# Reading a nanobody's interface with a DUF6869 protein

The target is a DUF6869 domain-containing protein from Gammaproteobacteria, and the sequence here may be just one domain of it. Its site spans several helices and the tail of the chain. The binder is a 125-residue nanobody with three variable loops, CDR1 to CDR3, numbered sequentially rather than by an antibody scheme.

Target sequence: MNALPELVSAYLIHYRSKDDALAWAYEAVDCAMHDLEHGVSLCLALIEAATNDAEIAYVASGPLEDLLTRVGCAAAEALEAPARRSSKVRLALSCVWLSPKASAYKKWYSLTQQYAYKNQGVGF

Starting nanobody: EVQLVESGGGLVQPGGSLRLSCAASGVTSNIYIMGWFRQAPGKGREFVATHMTVDTFRRTNYADSVKGRFTISRDNAGNSVYLQMNSLRAEDTAVYYCLFKPLSSNPSVPQANYWGQGTQVTVSS

Folding the sequences together gives this model.
């Protein structure tokens, strides 16, 4: 169960190729999103392995959003230091949607705004 | 420079429908979120709906208060987003603002939120 590089590779290949033979990687990633330490580590590995912004958005909308939803505020807190160090992590966080009622909402929202340049336009 | 122009607001009776449009110009990002927020008099800005498109991947999200009544959509070829608002209620009365949020992992590209000028929607019996 500790073949992290193989799991990361298979997950991203599954996205790129839509190959159903790699569906096990999707399921393995989904299972990990119930555990704080393994889920955070896996999401970061997926984000860093992504080769373009579309893959980052894919990871964010699936496993990262699931982690933040299922584990909650502790996951958002764990992502603060990585978000400071990585523009890929910052992009991923910006692609997540959380309900305002989710326990992670305030911390997640704060992280997405901390690195924004400015709001532009009328009245805001 | 990104510019957003909203249109389609107006006065409508409860139970009626409106379709809002937001046209974006000056867009250079190929990954972005577009969406709608609204602000009633004396209240803060409230999330309504968002649409994110990345390659063939599409993601929409709605505020609970509008689910089943509002539908966000996007022009596949252009940089326009639409909000179909059905079964309108008095509490939907607000100025509706279009959001454009370009996304990039490139640290040289600043993240910014761009807002339109707003279009008034009034639902009154």
């Amino acid at each position: 169960m500790n073949a992290l590089p193989e799991l990361v590779s298979a997950y991203l290949i599954h996205y790129r190729s839509k190959d159903d033979a790699l569906a096990w990687a999707y399921e393995a990633v989904d299972c990990a999103m119930h555990d704080l330490e393994h889920g955070v580590s896996l999401c970061l590995a997926l984000i860093e392995a992504a080769t373009n912004d579309a893959e980052i958005a894919y990871v964010a909308s699936g496993p990262l959003e699931d982690l933040l939803t299922r584990v909650g505020c502790a996951a958002a807190e764990a992502l603060e230091a990585p978000a400071r160090r990585s523009s890929k992590v910052r992009l991923a966080l910006s692609c997540v949607w959380l309900s305002p009622k989710a326990s992670a909402y305030k911390k997640w929202y704060s992280l997405t705004q901390q690195y924004a340049y400015k709001n532009q336009g009328v009245g805001f | 420079e990104v510019q957003l122009v909203e249109s389609g607001g107006g006065l409508v009776q409860p139970g009626g429908s409106l379709r809002l449009s937001c046209a974006a110009s000056g867009v250079t990002s190929n990954i972005y979120i577009m969406g709608w927020f609204r602000q009633a008099p004396g209240k803060g800005r409230e999330f309504v709906a968002t649409h994110m498109t990345v390659d063939t991947f599409r993601r929409t999200n709605y505020a609970d208060s509008v689910k089943g009544r509002f539908t966000i959509s996007r022009d596949n070829a252009g940089n326009s987003v639409y909000l179909q608002m059905n079964s309108l209620r008095a509490e939907d009365t607000a100025v509706y603002y279009c959001l454009f949020k370009p996304l990039s992992s490139n640290p040289s590209v600043p993240q910014a939120n761009y807002w339109g000028q707003g279009t008034q929607v009034t639902v009154s019996s």

All structures and binding outcomes here are computational predictions, computed by a model rather than measured. Each candidate is made from the best design so far, called the parent, and compared with it. Mutated residues are always the binder's, and the residues they touch are the target's.

## CDR3 and the target's tail

What does Arg58→Glu + Lys101→Arg + Ala112→Ile do? Arg58 in CDR2 has no steady contact, while in CDR3 Lys101 grazes the target's Ser94 and Ala112 grazes Lys118.

Result: The candidate is more likely to bind, by the model, and becomes the parent. Arg101 only brushes the target, and Glu58 and Ile112 make no lasting contact. Elsewhere, binder Asp55 gains a hydrogen bond to target Tyr15, and binder Asp64 a salt bridge to target Lys101. No single mutation can take the credit.

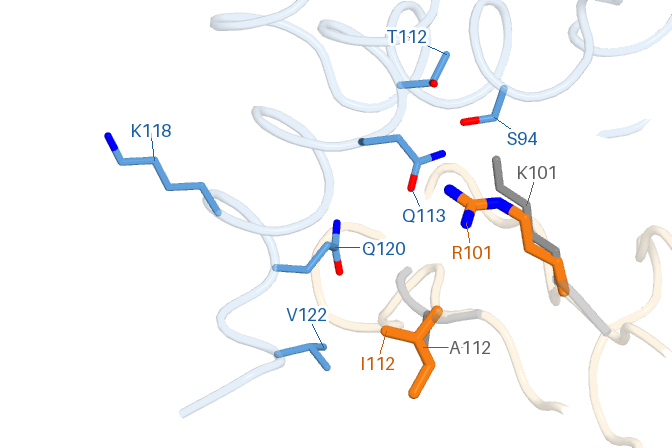
Lys101→Arg and Ala112→Ile near target Ser94, Gln113 and Lys118, with old side chains gray, new ones orange and target residues blue. Throughout, dashed lines are the polar contacts of just the one model drawn; the description keeps to bonds found in a majority of the models.

How does Asn113→Gln fare? In the parent, this CDR3 asparagine has no steady partner.

Result: The model rates it more likely to bind, and the mutation is kept. Gln113 packs against target Tyr117, hydrogen-bonds to Asn119 and pairs its backbone with Lys118 and Gln120. The extra methylene probably lets the amide reach its partner while the backbone lies along the target's strand.

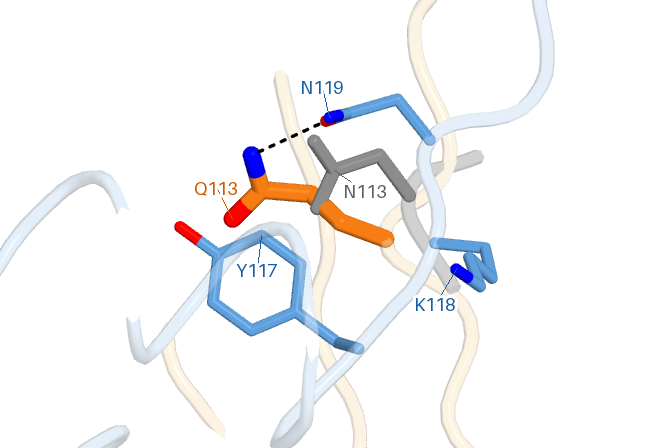
Asn113→Gln beside target Tyr117, Lys118 and Asn119.

## The loops facing the helices

What follows from Ile33→Val + Ser105→Leu? Ile33 in CDR1 just reaches target Ser94. Ser105 in CDR3 hydrogen-bonds to Asp53 through both side chain and backbone, bonds to Ser87 through its backbone, and packs on Lys88 and Leu91.

Result: Binding is much less likely, by the model, so the parent stays. Val33 has no steady contact. Leu105 touches more residues but loses the side-chain bond to Asp53 and the bond to Ser87. Extra packing may be a poor exchange for a small polar fit.

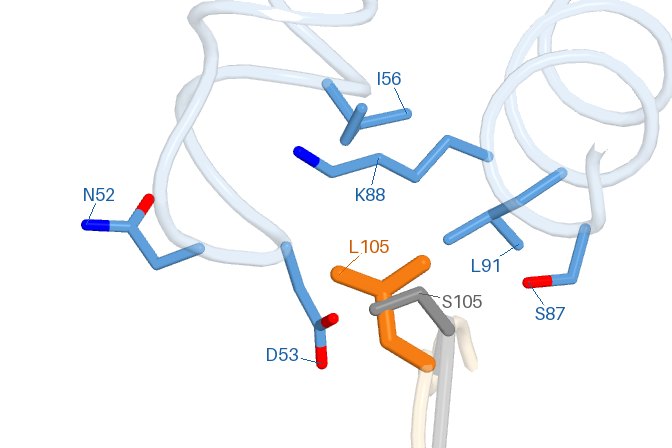
Ser105→Leu among target Asp53, Ile56, Ser87, Lys88 and Leu91.

What happens with Leu103→His + Gln111→Lys, both in CDR3? Leu103 rests on target Leu91 and Cys95. Gln111 packs on Tyr117 and pairs its backbone with Lys118.

Result: The model finds this candidate far less likely to bind and cannot place it reliably, so it is dropped. Histidine may suit the hydrophobic patch poorly, or lysine may be repelled by nearby target Arg90, but there are no dependable contacts to check.

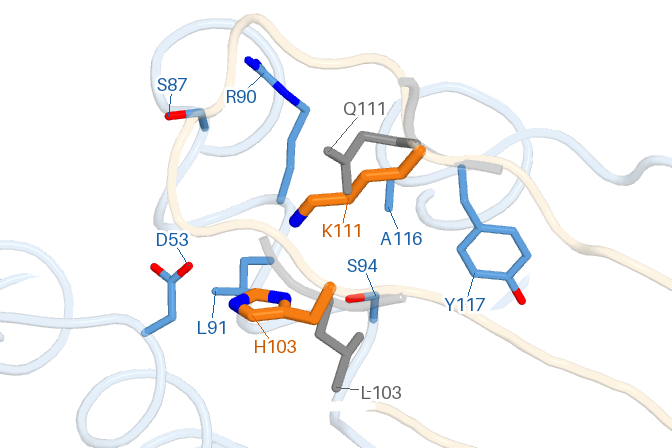
Gln111→Lys and Leu103→His, laid onto the parent's pose, near target Arg90, Leu91, Ser94 and Tyr117.

How about Ile33→Phe + Phe57→Ser + Gln111→Thr? Ile33 grazes target Ser94, Phe57 in CDR2 covers Tyr15, Ala57 and Tyr58, and Gln111 lies against Tyr117 and Lys118.

Result: This one is much less likely to bind, by the model, and is set aside. Thr111 preserves the backbone pairing, but neither Phe33 nor Ser57 holds a contact. Removing the aromatic ring at 57 is a plausible cause, though it is not tested alone.

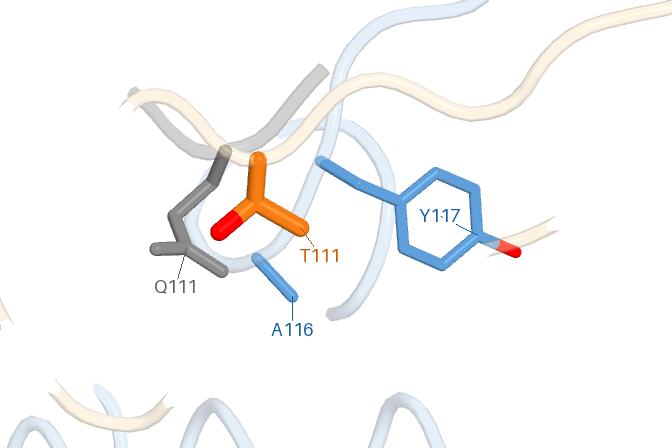
Gln111→Thr beside target Ala116 and Tyr117.

What comes of Ile31→Ser + Thr56→Asp? Ile31 in CDR1 packs on target Asp53 and Ala54, and Thr56 in CDR2 hydrogen-bonds to Tyr15.

Result: By the model, binding becomes more likely, and this is the new parent. Ser31 loses steady contact and Asp56 only skims Tyr15 and Ala54. Meanwhile binder Val54 gains packing on target Asp53, and binder Phe57 on target Ala54. A smaller residue at 31 may let CDR2 settle against this helix.

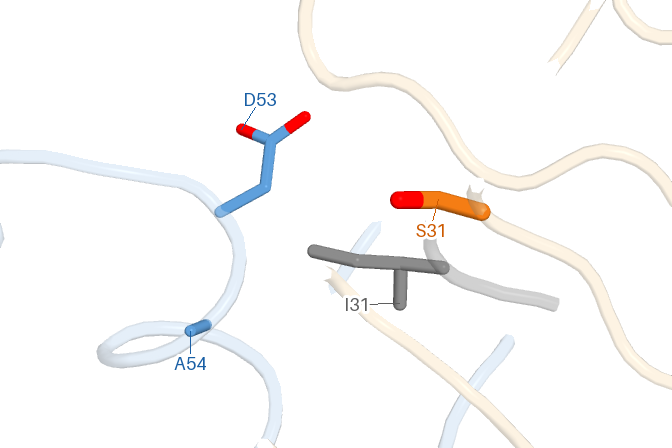
Ile31→Ser near target Asp53 and Ala54.

Where does Phe57→Leu + Ser105→Tyr + Gln113→Thr lead? Phe57 now covers target Ala54, Ala57, Tyr58 and Ser61. Ser105 bonds to Asp53 and Ser87, and Gln113 runs along Tyr117 to Gln120.

Result: The modelled chance of binding falls sharply, and the parent stands. Leu57 reaches only Ala57, Tyr105 packs widely but lacks the side-chain bond to Asp53, and Thr113 loses the strand pairing. Any of these could contribute.

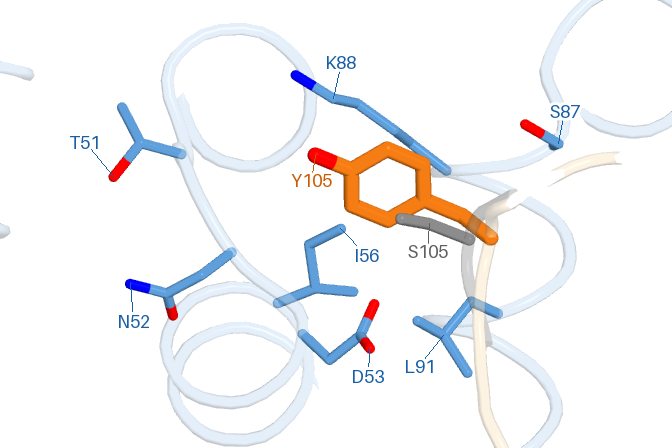
Ser105→Tyr among target Asn52, Asp53, Ile56, Ser87 and Leu91.

What does Val54→Trp do? This CDR2 valine sits on target Asp53, Ala54 and Ala57.

Result: The candidate is far less likely to bind, by the model, and is discarded. Trp54 touches the same residues, but binder Phe57 loses its packing on target Ala54, Ala57 and Ser61. The bulky indole probably crowds its neighbor off the helix.

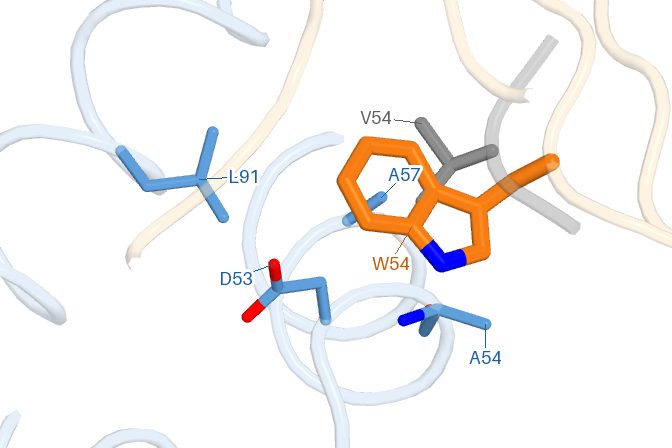
Val54→Trp with target Asp53, Ala54, Ala57 and Leu91.

## CDR3 between the helices and the strand

How does Tyr114→Phe compare? Tyr114, at the end of CDR3, packs on target Gln120.

Result: The model finds it about as likely to bind, so the parent keeps tyrosine. Phe114 makes the same contact, suggesting that the hydroxyl adds little.

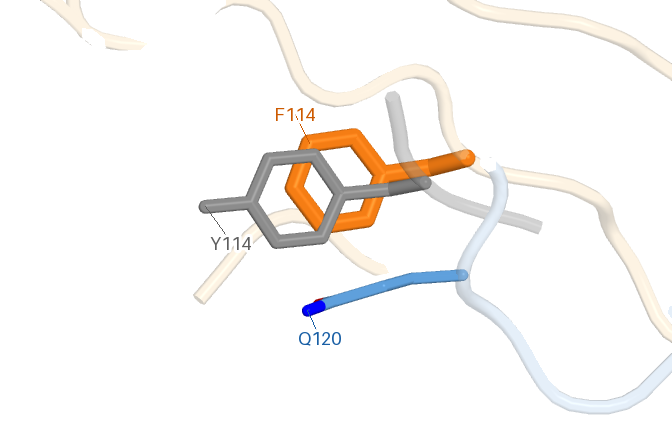
Tyr114→Phe beside target Gln120.

And Leu103→Pro? The leucine lies on target Leu91 and Cys95.

Result: Binding is far less likely, by the model, with no trustworthy pose, and the mutation is dropped. Here position 103 changes alone, so the loss is its own. Proline, like histidine before it, probably cannot reproduce leucine's hydrophobic fit, and it may also bend the loop.

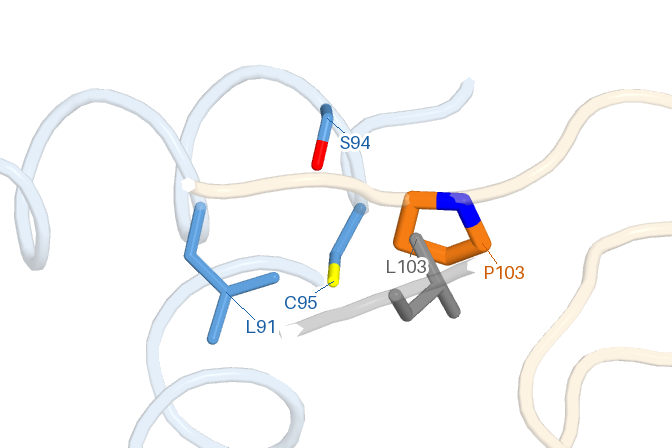
Leu103→Pro near target Leu91, Ser94 and Cys95.

What is the effect of Arg101→Phe + Ser104→Asn + Ile112→Arg? Arg101 now hydrogen-bonds to the backbone of target Ser94 and to Tyr117, on which it also packs. Ser104 brushes Asp53 and Leu91, and Ile112 packs on Gln120.

Result: The model makes this candidate much less likely to bind, and the parent remains. Phe101 packs on Ser94 without hydrogen bonds, Asn104 stays marginal, and Arg112 moves onto Tyr117. Losing arginine's link between helix and tail may be the main cost.

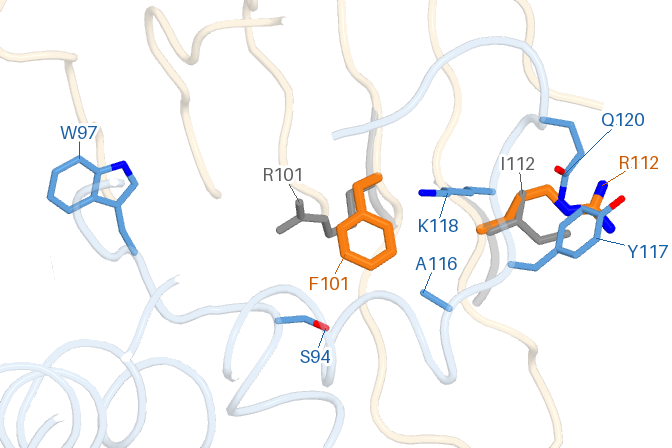
Arg101→Phe and Ile112→Arg near target Ser94, Trp97, Tyr117 and Gln120.

How does Arg101→Ser + Ser105→Asn turn out? Arg101 links target Ser94 and Tyr117, while Ser105 bonds to Asp53 and Ser87.

Result: It is less likely to bind, by the model, and is not kept. Asn105 still bonds to Asp53 and Ser87, though it loses the backbone bond to Asp53. Ser101 has no steady contact, probably because it is too short. Binder Asp55 also comes close to target Asp53, a like charge.

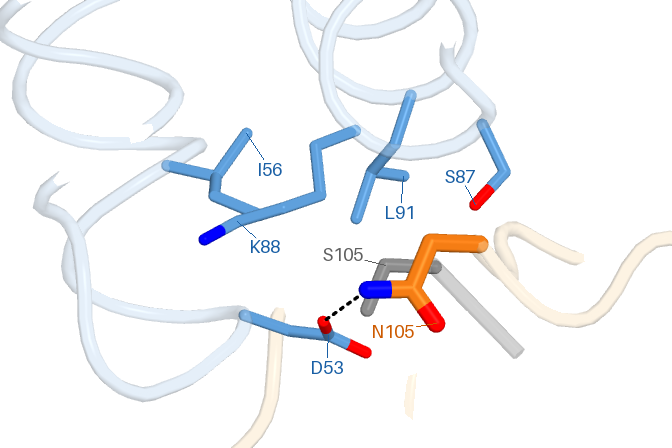
Ser105→Asn among target Asp53, Ser87, Lys88 and Leu91.

What about Arg101→Gly + Pro107→Tyr? Arg101 holds target Ser94 and Tyr117, and Pro107 rests on Ser87.

Result: Predicted binding is much less likely, so the parent is unchanged. Tyr107 packs on Ser87 and Arg90, but Gly101 makes no lasting contact. The new ring apparently cannot make up for the arginine, and may itself disturb the loop.

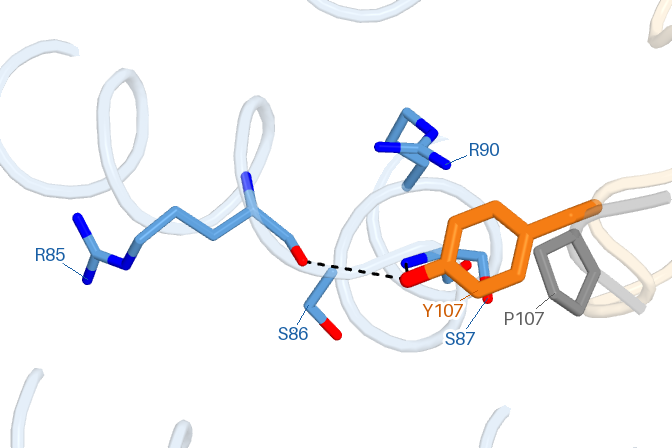
Pro107→Tyr near target Arg85, Ser86, Ser87 and Arg90.

What does Arg59→Trp + Gln113→Lys bring? Arg59 in CDR2 hydrogen-bonds to target Ser61 and forms a salt bridge with Glu65. Gln113 bonds to Lys118, Asn119 and Gln120.

Result: By the model, this candidate is far less likely to bind, and it goes no further. Trp59 keeps only packing on Ser61, and Lys113 merely skims the tail. Polar anchors vanish at both ends of the site, and either loss could matter.

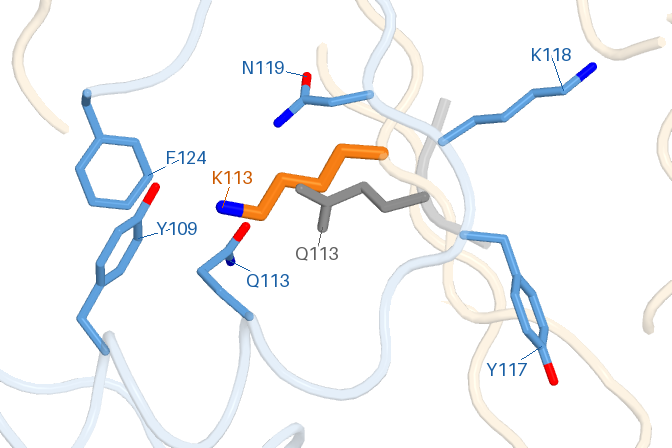
Gln113→Lys near target Tyr109, Tyr117, Lys118, Asn119 and Phe124.

How does Gln111→Glu fare? The glutamine packs on target Tyr117 and pairs its backbone with Lys118.

Result: The modelled likelihood of binding is essentially unchanged, and the parent keeps glutamine. Glu111 retains those contacts and adds a salt bridge to Arg90. However, binder Arg101 loses its hydrogen bond to target Tyr117, and binder Leu103 and Pro107 lose some packing, which may cancel the gain.

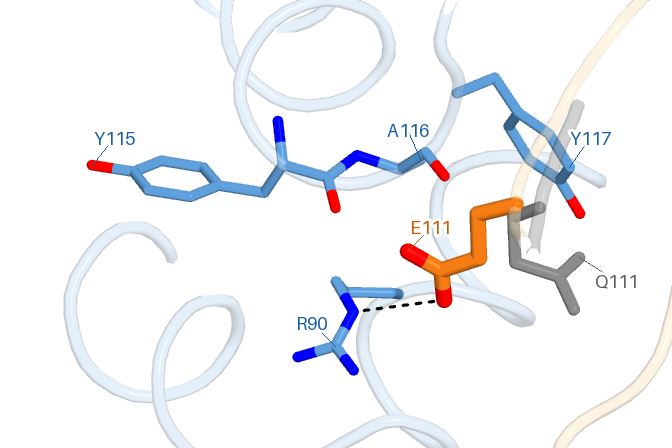
Gln111→Glu with target Arg90, Ala116 and Tyr117.

What happens with Arg101→Asn + Pro107→Asn? The arginine spans target Ser94 and Tyr117, and the proline touches Ser87.

Result: The candidate is less likely to bind, by the model, and is passed over. Asn107 hydrogen-bonds to Arg90, but Asn101 finds no steady partner. Together with the phenylalanine, serine and glycine variants, this suggests that 101 needs both length and hydrogen-bond donors, although none changes 101 alone.

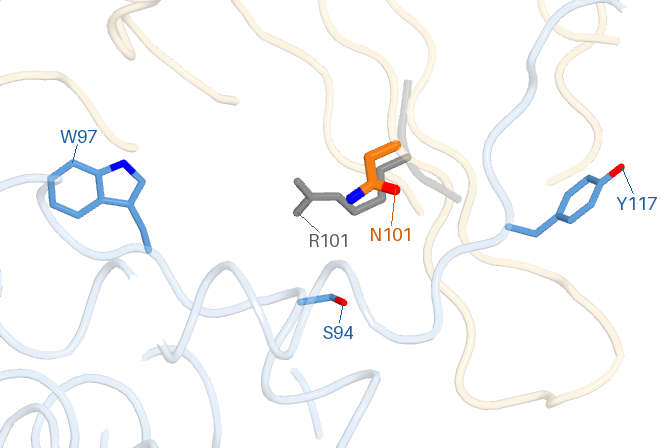
Arg101→Asn near target Ser94, Trp97 and Tyr117.

## CDR1 together with CDR3

Where does Ile33→Leu + Ser104→Asp + Gln113→Asn land? Ile33 lightly touches target Ser94, Ser104 grazes Asp53 and Leu91, and Gln113 pairs with the strand.

Result: The model judges binding less likely, and the parent stays. Leu33 has no steady contact, and Asp104 puts a negative charge beside target Asp53. Asn113 loses the strand pairing, consistent with the earlier gain from glutamine alone.

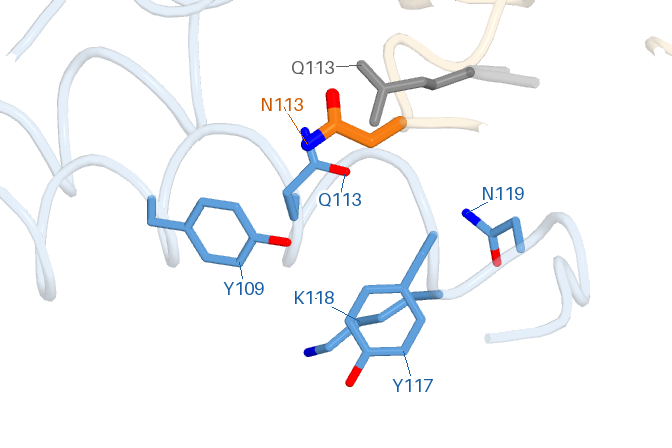
Gln113→Asn near target Tyr109, Tyr117, Lys118 and Asn119.

What does Ser29→Thr + Pro102→Ile do? Neither Ser29 in CDR1 nor Pro102 in CDR3 has a steady target contact.

Result: This candidate is more likely to bind, by the model, and replaces the parent. Neither new residue holds a contact either, but binder Gln111 gains packing on target Leu91 and a hydrogen bond to Ser94. The effect seems indirect, perhaps because removing proline lets CDR3 adjust, though the mutations are not separated.

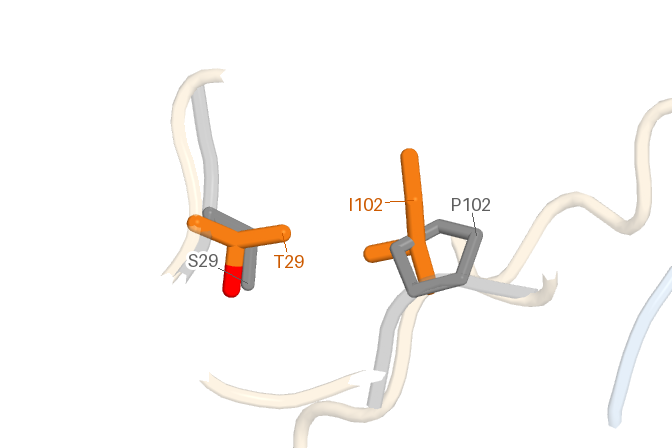
Ser29→Thr and Pro102→Ile, with no target residue close enough to be drawn.

## What this target wants

The best design overall carries Ser29→Thr + Ile31→Ser + Thr56→Asp + Arg58→Glu + Lys101→Arg + Pro102→Ile + Ala112→Ile + Asn113→Gln. By the model, it is far more likely to bind than the starting nanobody, and its interface is predicted with confidence.

Final nanobody: EVQLVESGGGLVQPGGSLRLSCAASGVTTNSYIMGWFRQAPGKGREFVATHMTVDDFERTNYADSVKGRFTISRDNAGNSVYLQMNSLRAEDTAVYYCLFRILSSNPSVPQIQYWGQGTQVTVSS

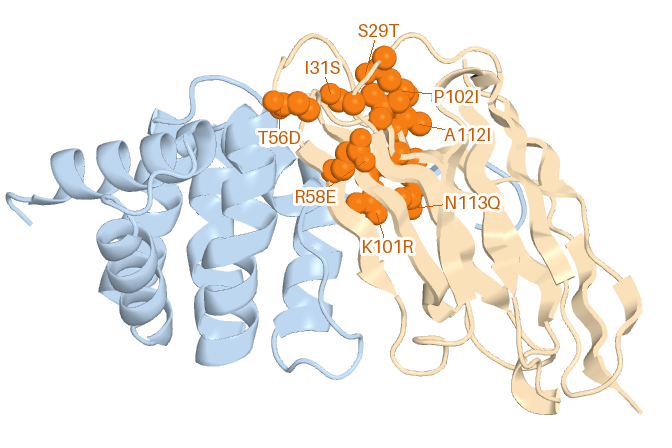
The whole final complex, with the target pale blue, the binder pale orange and side chains that differ from the start as orange spheres.

Along the target's tail, the predictions favor glutamine at binder position 113, bonding to Asn119 while the backbone from 111 to 115 pairs with target Lys118 and Gln120. Position 111 accepts glutamine or glutamate, and 114 either tyrosine or phenylalanine. Arginine at 101 ties target Ser94 to Tyr117.

On the helices, they favor leucine at 103 over target Leu91 and Cys95, and a small polar serine at 105 facing Asp53 and Ser87. CDR2 fares best with compact valine at 54, aromatic phenylalanine at 57, and arginine at 59 opposite target Glu65. Binder Phe47 and Asn61 pack on target Trp97 in both the starting and final designs, but are untested.

The clearest things to avoid, by the model, are tryptophan at 54, proline at 103 and asparagine at 113, each compared in isolation. Combined mutations also argue against bulk at 105, short or nonpolar residues at 101, losing the ring at 57 or the charge at 59, and placing an acid beside target Asp53.